The target was a VOC domain-containing protein from Actinomycetes, possibly a single domain of it: MHSSLHPKLLVSDADAAITYYTRALDAVVDLRVADDDGSVTHAELSIGTATFALAHSVPEWGWRDPESIGGSPVLIMLTVPDPGATAAQMVRHGGELVIPVENRPYGRRQGRVRDPFGHLWVLGGEPR

The starting design was a 67-residue minibinder: SFVEFTKTSLKEFLEREAAEGGSEFAREALKLLAQVVDPDSPLTPEQKHDAYVAIALRAYEIILARQ

Structure prediction before any mutation:
């Protein structure tokens, strides 16, 4: 038996977020759970072997997205083969570069991007 | 591989699972899904959301196990 962790990202527009992550992070939608009107209730996404879920915010349940709270209570650490290329792709599709991707003195190549929904992605990989 | 569920398509999937495989999960899930769609159910809107998603995730796992 082992533990696993699977975050569910809250966003202001789940269909727009799916479109963004598929284009910006090469995410694949594994499962889409829809309401009767065809809008997304819950989605499961993969980036390589990493997985996460997302859903639309529901303030009355305490499910608040980063835009509504003026920041994010979490940073998402994503390890990718080429964090510089990934950061550039995220920015091309509407993300904001917060910390440039550089070789860091602690032995990692790392940077940070804020996506259009306010989630913070720490992109890491091997030095170059 | 991609899977999409609505309440209707999930119900149809579970009905096939209950009939063809004799699945105890599918029979219990159909009972819960009936409460999800019933406006008179004692479930809260958040409980209905959680139930719907949980049934869909379990159904997805069954599909993956057959690939």
């Amino acid at each position: 038996m082992h533990s696993s962790l699977h975050p569910k990202l809250l966003v202001s527009d789940a269909d727009a977020a799916i479109t963004y992550y598929t284009r910006a992070l090469d995410a694949v939608v594994d499962l889409r759970v829809a309401d009767d009107d065809g809008s997304v209730t819950h989605a499961e996404l993969s980036i390589g072997t990493a997985t996460f879920a997302l859903a639309h915010s529901v303030p009355e349940w305490g499910w608040r997205d980063p835009e509504s709270i003026g920041g994010s209570p979490v940073l998402i650490m994503l390890t990718v083969p080429d964090p510089g290329a990934t950061a550039a792709q995220m920015v091309r599709h509407g993300g904001e570069l917060v910390i440039p991707v550089e070789n860091r003195p602690y032995g990692r190549r790392q940077g940070r991007v804020r996506d259009p929904f306010g989630h913070l992605w720490v992109l890491g990989g091997e030095p170059r | 591989s991609f899977v999409e569920f609505t309440k209707t398509s999930l119900k149809e999937f579970l009905e096939r699972e209950a009939a063809e495989g004799g699945s105890e999960f599918a029979r219990e899930a159909l009972k819960l899904l009936a409460q999800v769609v019933d406006p008179d159910s004692p479930l809260t809107p958040e409980q209905k959301h959680d139930a719907y998603v949980a049934i869909a995730l379990r159904a997805y796992e069954i599909i993956l196990a057959r690939q």

The site centred on a target strand running from Val29 to Ala34. The binder paired a short strand with it through the backbones of Val3 and Phe5, while Phe2 and Glu4 met the target's Arg32. The binder's third helix lay alongside, with Tyr52, Ala56, Leu57 and Tyr60 over the same target strand, Val53 against the target's His42, and His49 among its Thr41, Trp61 and Trp63.

All structures and effects on binding described here were computed, and none was measured. Each mutant was compared with the reference, the best design up to that point, beginning with the starting design.

Val53Ser + Tyr60Ile greatly reduced predicted binding. Val53 had rested on the target's His42, and Tyr60 on its Asp30 and Leu31. Shrinking both probably removed packing surface from the helix, but the mutant could not be placed reliably on the target, so its contacts were unknown.

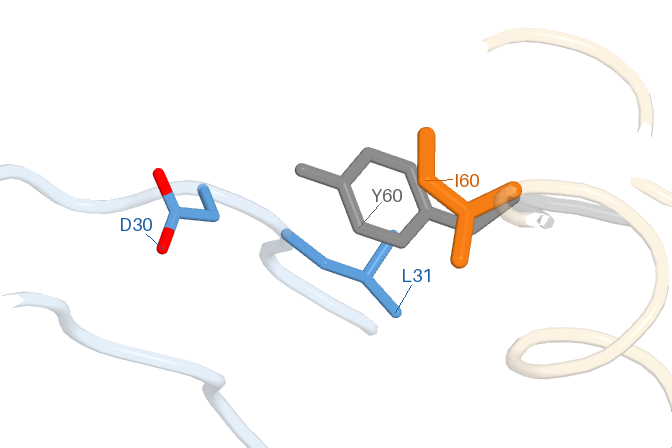
Tyr60Ile laid onto the reference pose, with the old side chain in gray, the new one in orange, and target Asp30 and Leu31 in blue. Dashes in these pictures mark polar contacts in a single prediction; only those that persist from model to model count as bonds in the text.

Tyr52His improved predicted binding and became the reference. Histidine kept the packing on the target's Val33 but gave up tyrosine's hydrogen bond to the Ala34 backbone. Binder Phe5 left the target's Leu31, while Thr6 and the Lys7 backbone gained hydrogen bonds to the target's Asp36. The benefit may have come from this engagement of the target loop more than from histidine itself.

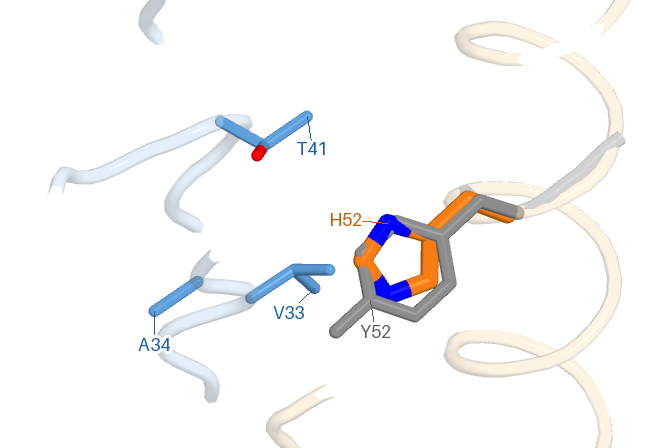
Tyr52His beside target Val33, Ala34 and Thr41.

With Pro45Thr + His52Trp, predicted binding was reduced. Threonine gained a hydrogen bond to the target's Trp61, and tryptophan spread across its Val33, Ala34 and Thr41. However, binder Thr6 lost its hold on the target's Asp36, and Lys7 its salt bridge to Asp35. Those losses may have outweighed the gains, though neither change was tested alone.

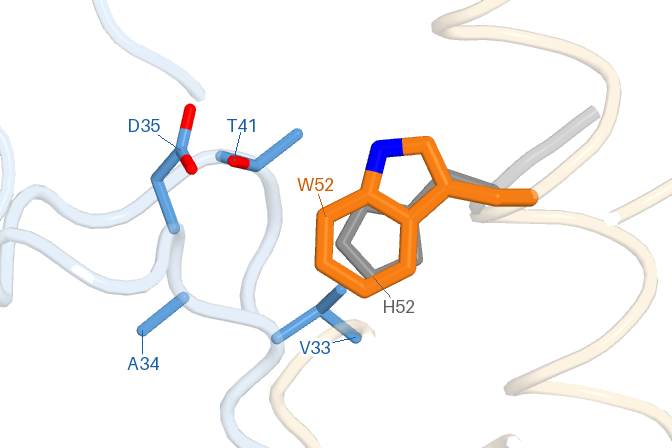
His52Trp with target Val33, Ala34, Asp35 and Thr41.

Val3Phe + Ala56Tyr reduced predicted binding sharply and left no trustworthy bound arrangement. Val3 had packed against the target's Leu31 and Ala56 against its Val33. Aromatic rings may have been too bulky where the two proteins approached so closely.

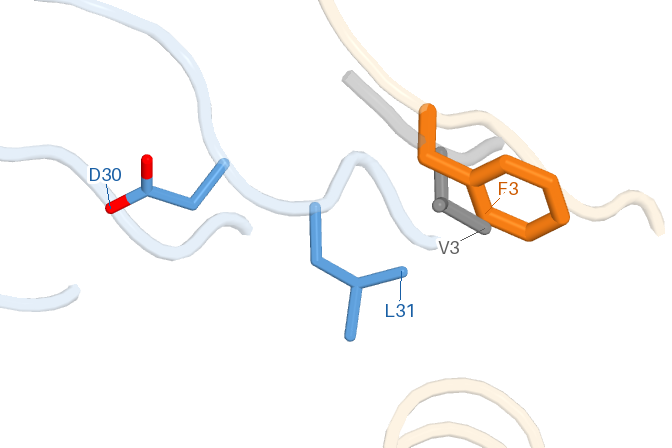
Val3Phe near target Asp30 and Leu31.

Predicted binding improved with Lys7Pro, which was carried forward. Lysine had made a salt bridge to the target's Asp35 and a backbone hydrogen bond to its Asp36. Proline instead packed against both, and neighbouring Thr6 settled onto the target's Ala34 and Asp35. Proline restricts the backbone and often suits the start of a helix, so it plausibly steadied the junction between the binder's strand and first helix.

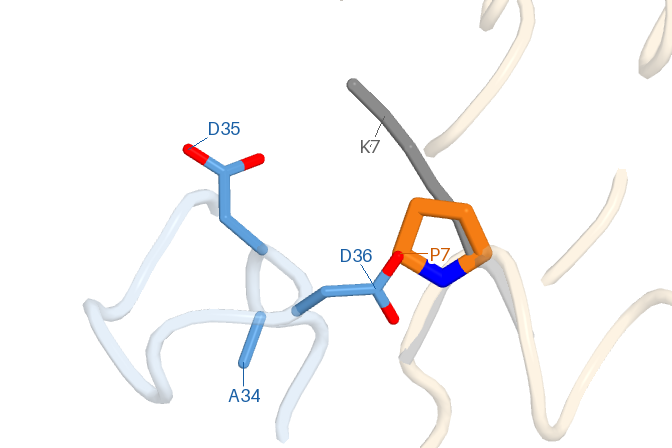
Lys7Pro beside target Ala34, Asp35 and Asp36.

Phe2Asn + His49Phe reduced predicted binding. Phe2 had covered the target's Val29 and Arg32, whereas the smaller, polar asparagine only grazed Val29 and Asp30. Phe49 retained the packing on the target's Thr41, Trp61 and Trp63 but could not make histidine's hydrogen bond to the target's Lys8. Either loss could have been responsible.

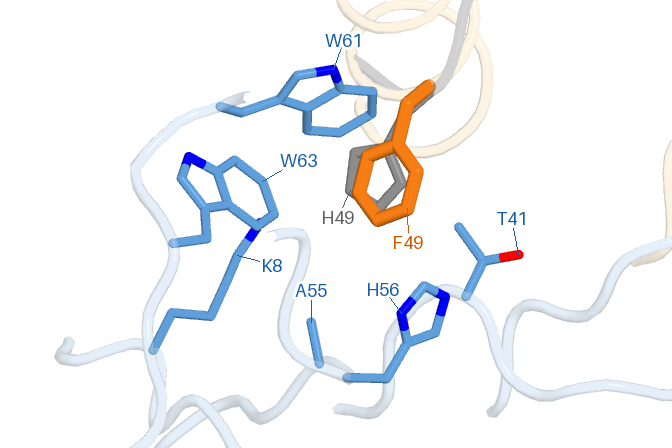
His49Phe among target Lys8, Thr41, Trp61 and Trp63.

Val3Phe + Val53Tyr brought a large reduction in predicted binding. Phe3 kept the backbone pairing with the target's Arg32 but lost that with Asp30, along with the packing on Leu31. Tyr53 reached the target's Val33 as well as His42. The frayed strand pairing suggested a poor fit at position 3, although the tyrosine may have contributed.

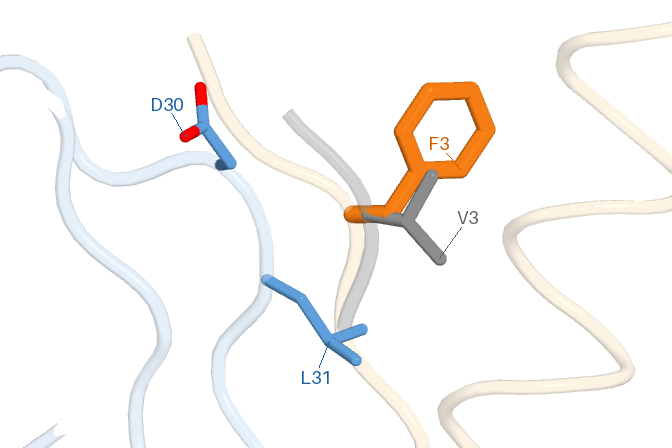
Val3Phe with target Asp30 and Leu31.

Pro7Arg reduced predicted binding. Arginine formed a salt bridge to the target's Asp35 and backbone hydrogen bonds to its Ala34 and Asp36, but binder Thr6 lost packing and hydrogen bonding along that same stretch. Proline's shape seemed to be worth more here than a complementary charge.

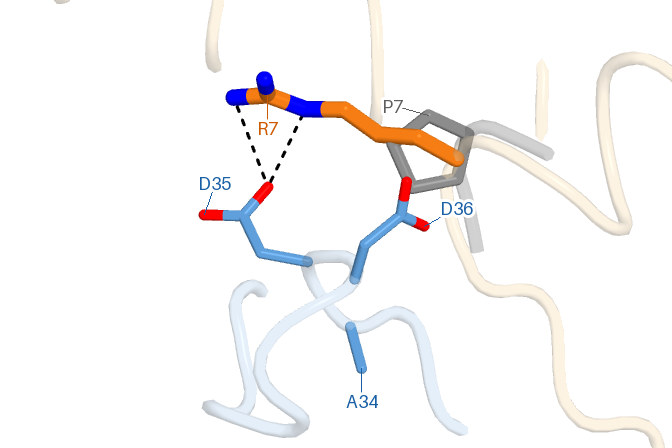
Pro7Arg alongside target Ala34, Asp35 and Asp36.

For Phe2Tyr + Pro7Asp, predicted binding was also reduced. Tyrosine preserved the ring's contacts with the target's Val29 and Arg32 and added Asp30. Aspartate put a negative charge close to the target's Asp36, and binder Thr6 lost its packing from Ala34 to Asp36. That made position 7 the likelier cause, though the pair did not isolate it.

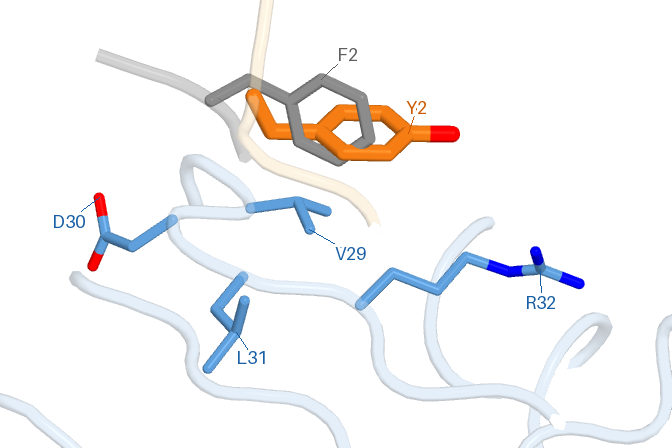
Phe2Tyr with target Val29, Asp30, Leu31 and Arg32.

Pro45Ile + Tyr60Leu reduced predicted binding. Position 45 only brushed the target's Trp61 with either side chain. Leu60 still met the target's Leu31 but no longer its Asp30, and binder Ala56 came off the target's Val33. The broad ring at position 60 may have helped seat the helix.

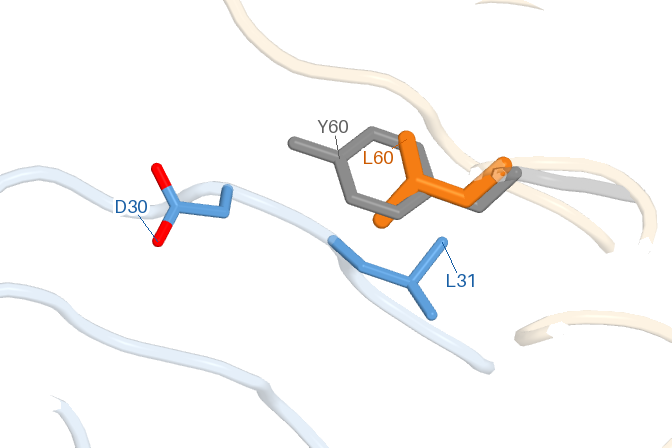
Tyr60Leu beside target Asp30 and Leu31.

Glu4Asp greatly reduced predicted binding. Aspartate kept both the packing and the salt bridge with the target's Arg32. Elsewhere, binder Phe2 gained contact with the target's Asp30 and Thr6 stopped packing on its Asp36. These shifts did not explain so large an effect, though the shorter side chain may have held the salt bridge in poorer geometry.

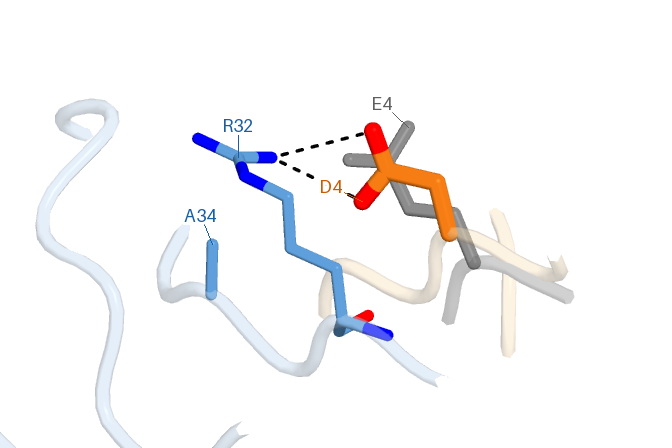
Glu4Asp with target Arg32 and Ala34.

Ser1Arg + Gly21Tyr improved predicted binding, and both changes entered the reference. Arginine, like serine, only skimmed the target's Asp30, and position 21 in the first helix had no persistent target contact before or after. The contacts thus offered no explanation. Longer-range attraction to Asp30 was one possibility, and a steadier helix without glycine was another.

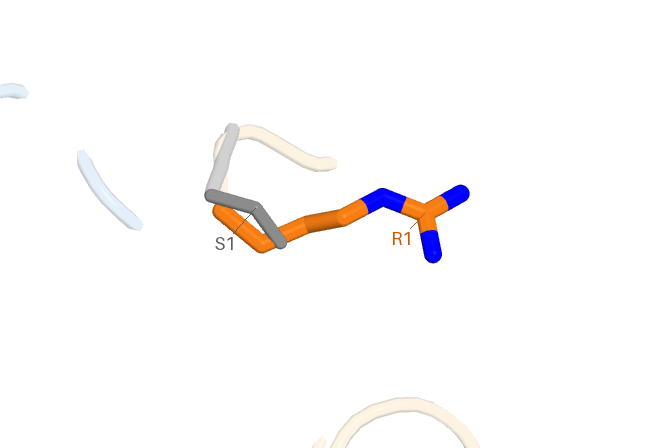
Ser1Arg, with no target residue close enough to be drawn.

Thr8Ser left predicted binding essentially unchanged. The binder's threonine had hydrogen-bonded to the target's Asp36, which serine scarcely reached, so that bond appeared to contribute little.

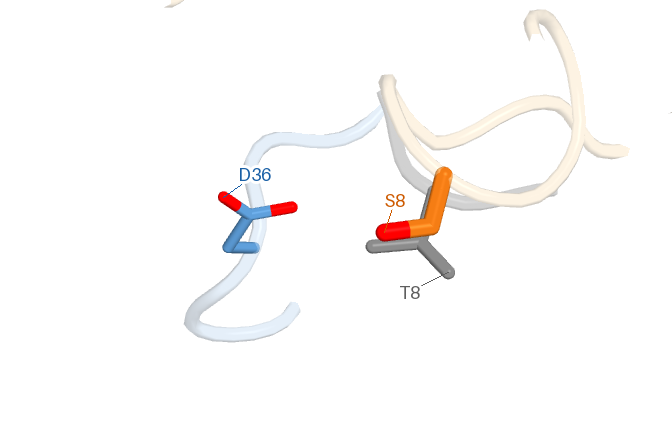
Thr8Ser near target Asp36.

Arg1Lys + Ile62Thr made no appreciable difference to predicted binding. Lysine preserved the positive charge and the marginal contact with the target's Asp30, while position 62 in the third helix stayed out of the interface with either residue.

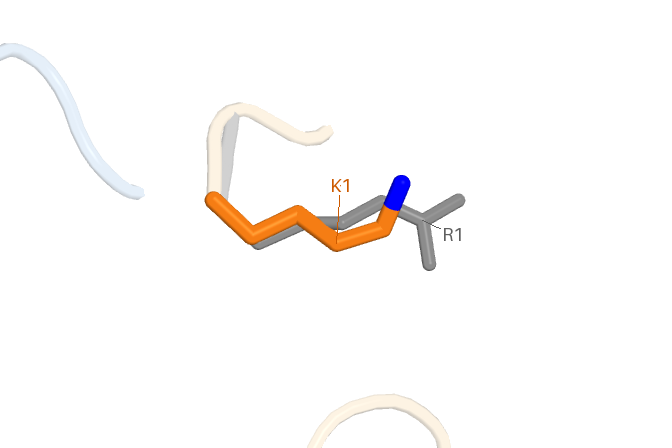
Arg1Lys, with no target residue within drawing distance.

Predicted binding was much reduced by Glu4Ala + Tyr60Phe. Alanine lost the salt bridge and nearly all contact with the target's Arg32, whereas Phe60 lay on the target's Asp30 and Leu31 as tyrosine had. Together with Glu4Asp, this pointed to the glutamate, without ruling out a role for the tyrosine hydroxyl.

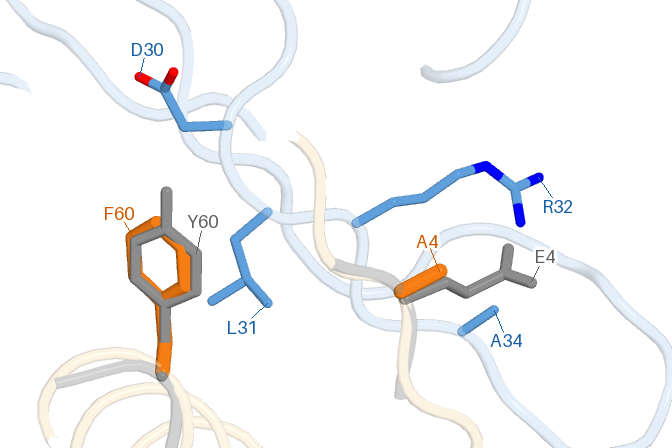
Glu4Ala + Tyr60Phe with target Asp30, Leu31, Arg32 and Ala34.

His52Tyr left predicted binding about the same, and histidine stayed in the reference. Tyrosine regained its hydrogen bond to the target's Ala34 backbone, and binder Phe5 returned to the target's Leu31, but Thr6 and Thr8 lost their hydrogen bonds to its Asp36. This trade now seemed even, so histidine's earlier advantage may have depended on the surrounding sequence.

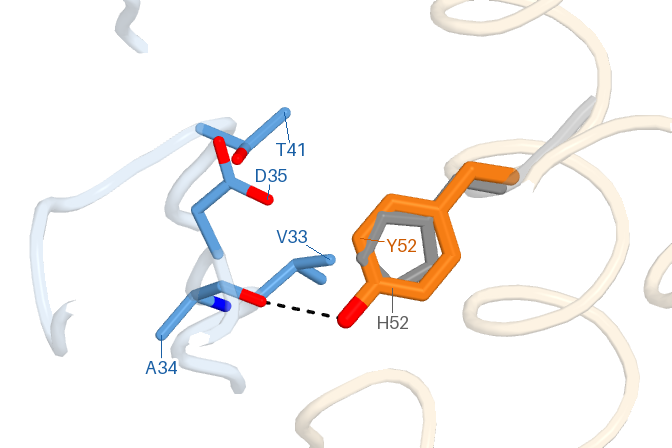
His52Tyr beside target Val33, Ala34, Asp35 and Thr41.

Phe2Ile + His52Tyr reduced predicted binding. Tyr52 again bonded to the target's Ala34 backbone, while isoleucine touched its Val29 but missed Arg32. Since His52Tyr alone had been neutral, the cost probably lay in removing the flat ring from the arginine.

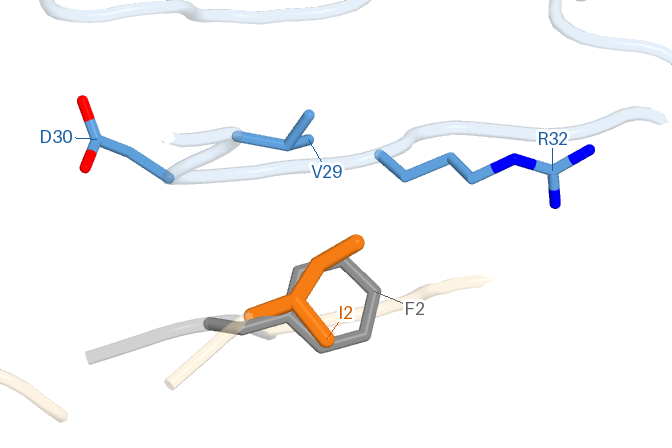
Phe2Ile with target Val29, Asp30 and Arg32.

With Val3Asn, predicted binding was reduced. Backbone pairing with the target's Arg32 survived, but the bond to Asp30 and the packing on Leu31 went, and binder Phe2 slipped off Arg32. Valine is nonpolar, branched and well suited to strands, which may explain why neither asparagine nor phenylalanine reproduced its contacts.

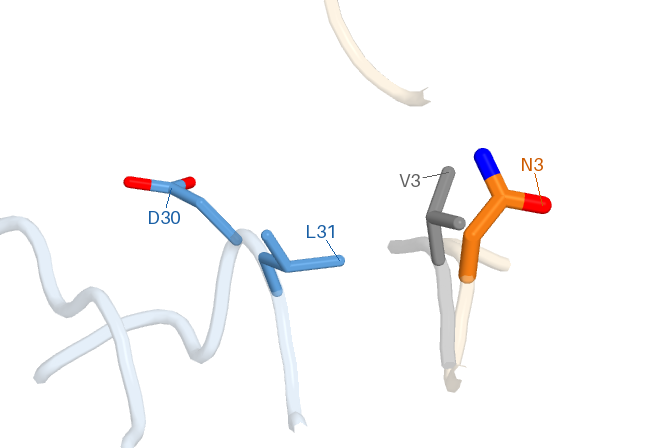
Val3Asn beside target Asp30 and Leu31.

His52Leu left predicted binding effectively unchanged and was not kept. Leucine covered the target's Val33 as histidine had, and binder Phe5 regained the target's Leu31. Packing alone appeared sufficient at position 52.

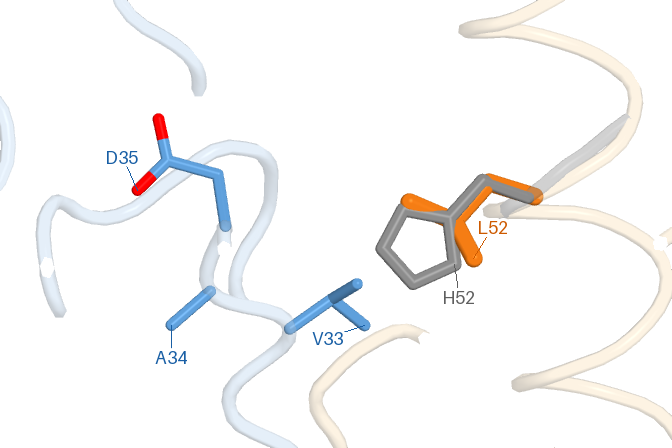
His52Leu with target Val33, Ala34 and Asp35.

The best design carried Ser1Arg + Lys7Pro + Gly21Tyr + Tyr52His, with a confidently modelled interface and predicted binding greatly improved over the start: RFVEFTPTSLKEFLEREAAEYGSEFAREALKLLAQVVDPDSPLTPEQKHDAHVAIALRAYEIILARQ

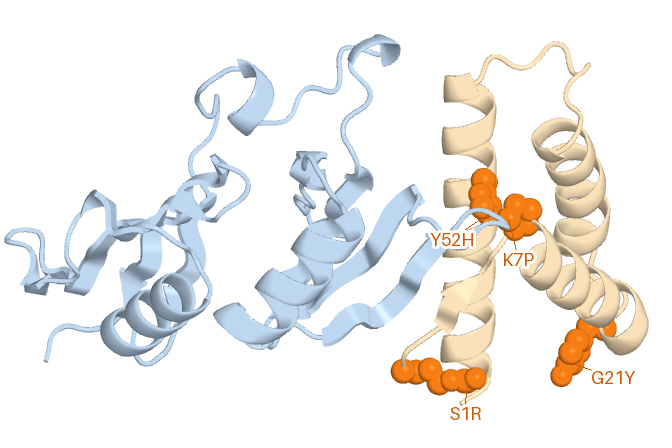
The final complex, with the target in pale blue, the binder in pale orange and the side chains that differ from the start as orange spheres.

Overall, the predictions favored a binder strand paired with the target's Asp30, Arg32 and Ala34. It did best with an aromatic ring at position 2 and glutamate at 4, both against the target's Arg32, and a compact, nonpolar valine at 3 against its Leu31. At the strand's exit, proline at 7 suited the target's Asp35 and Asp36 better than lysine or arginine did.

Along the third helix, the favored arrangement kept His49 bonded to the target's Lys8, small nonpolar side chains at 53 and 56, and tyrosine at 60, although the evidence for each came from paired changes. Position 52 accepted histidine, tyrosine or leucine over the target's Val33, and positions 1, 8 and 62 tolerated some variation. The predictions argued against shortening or neutralising Glu4, putting a polar residue at 3 or dropping the ring at 2, and less directly against extra bulk at 3, 52, 53 or 56 and a negative charge beside the target's acidic loop.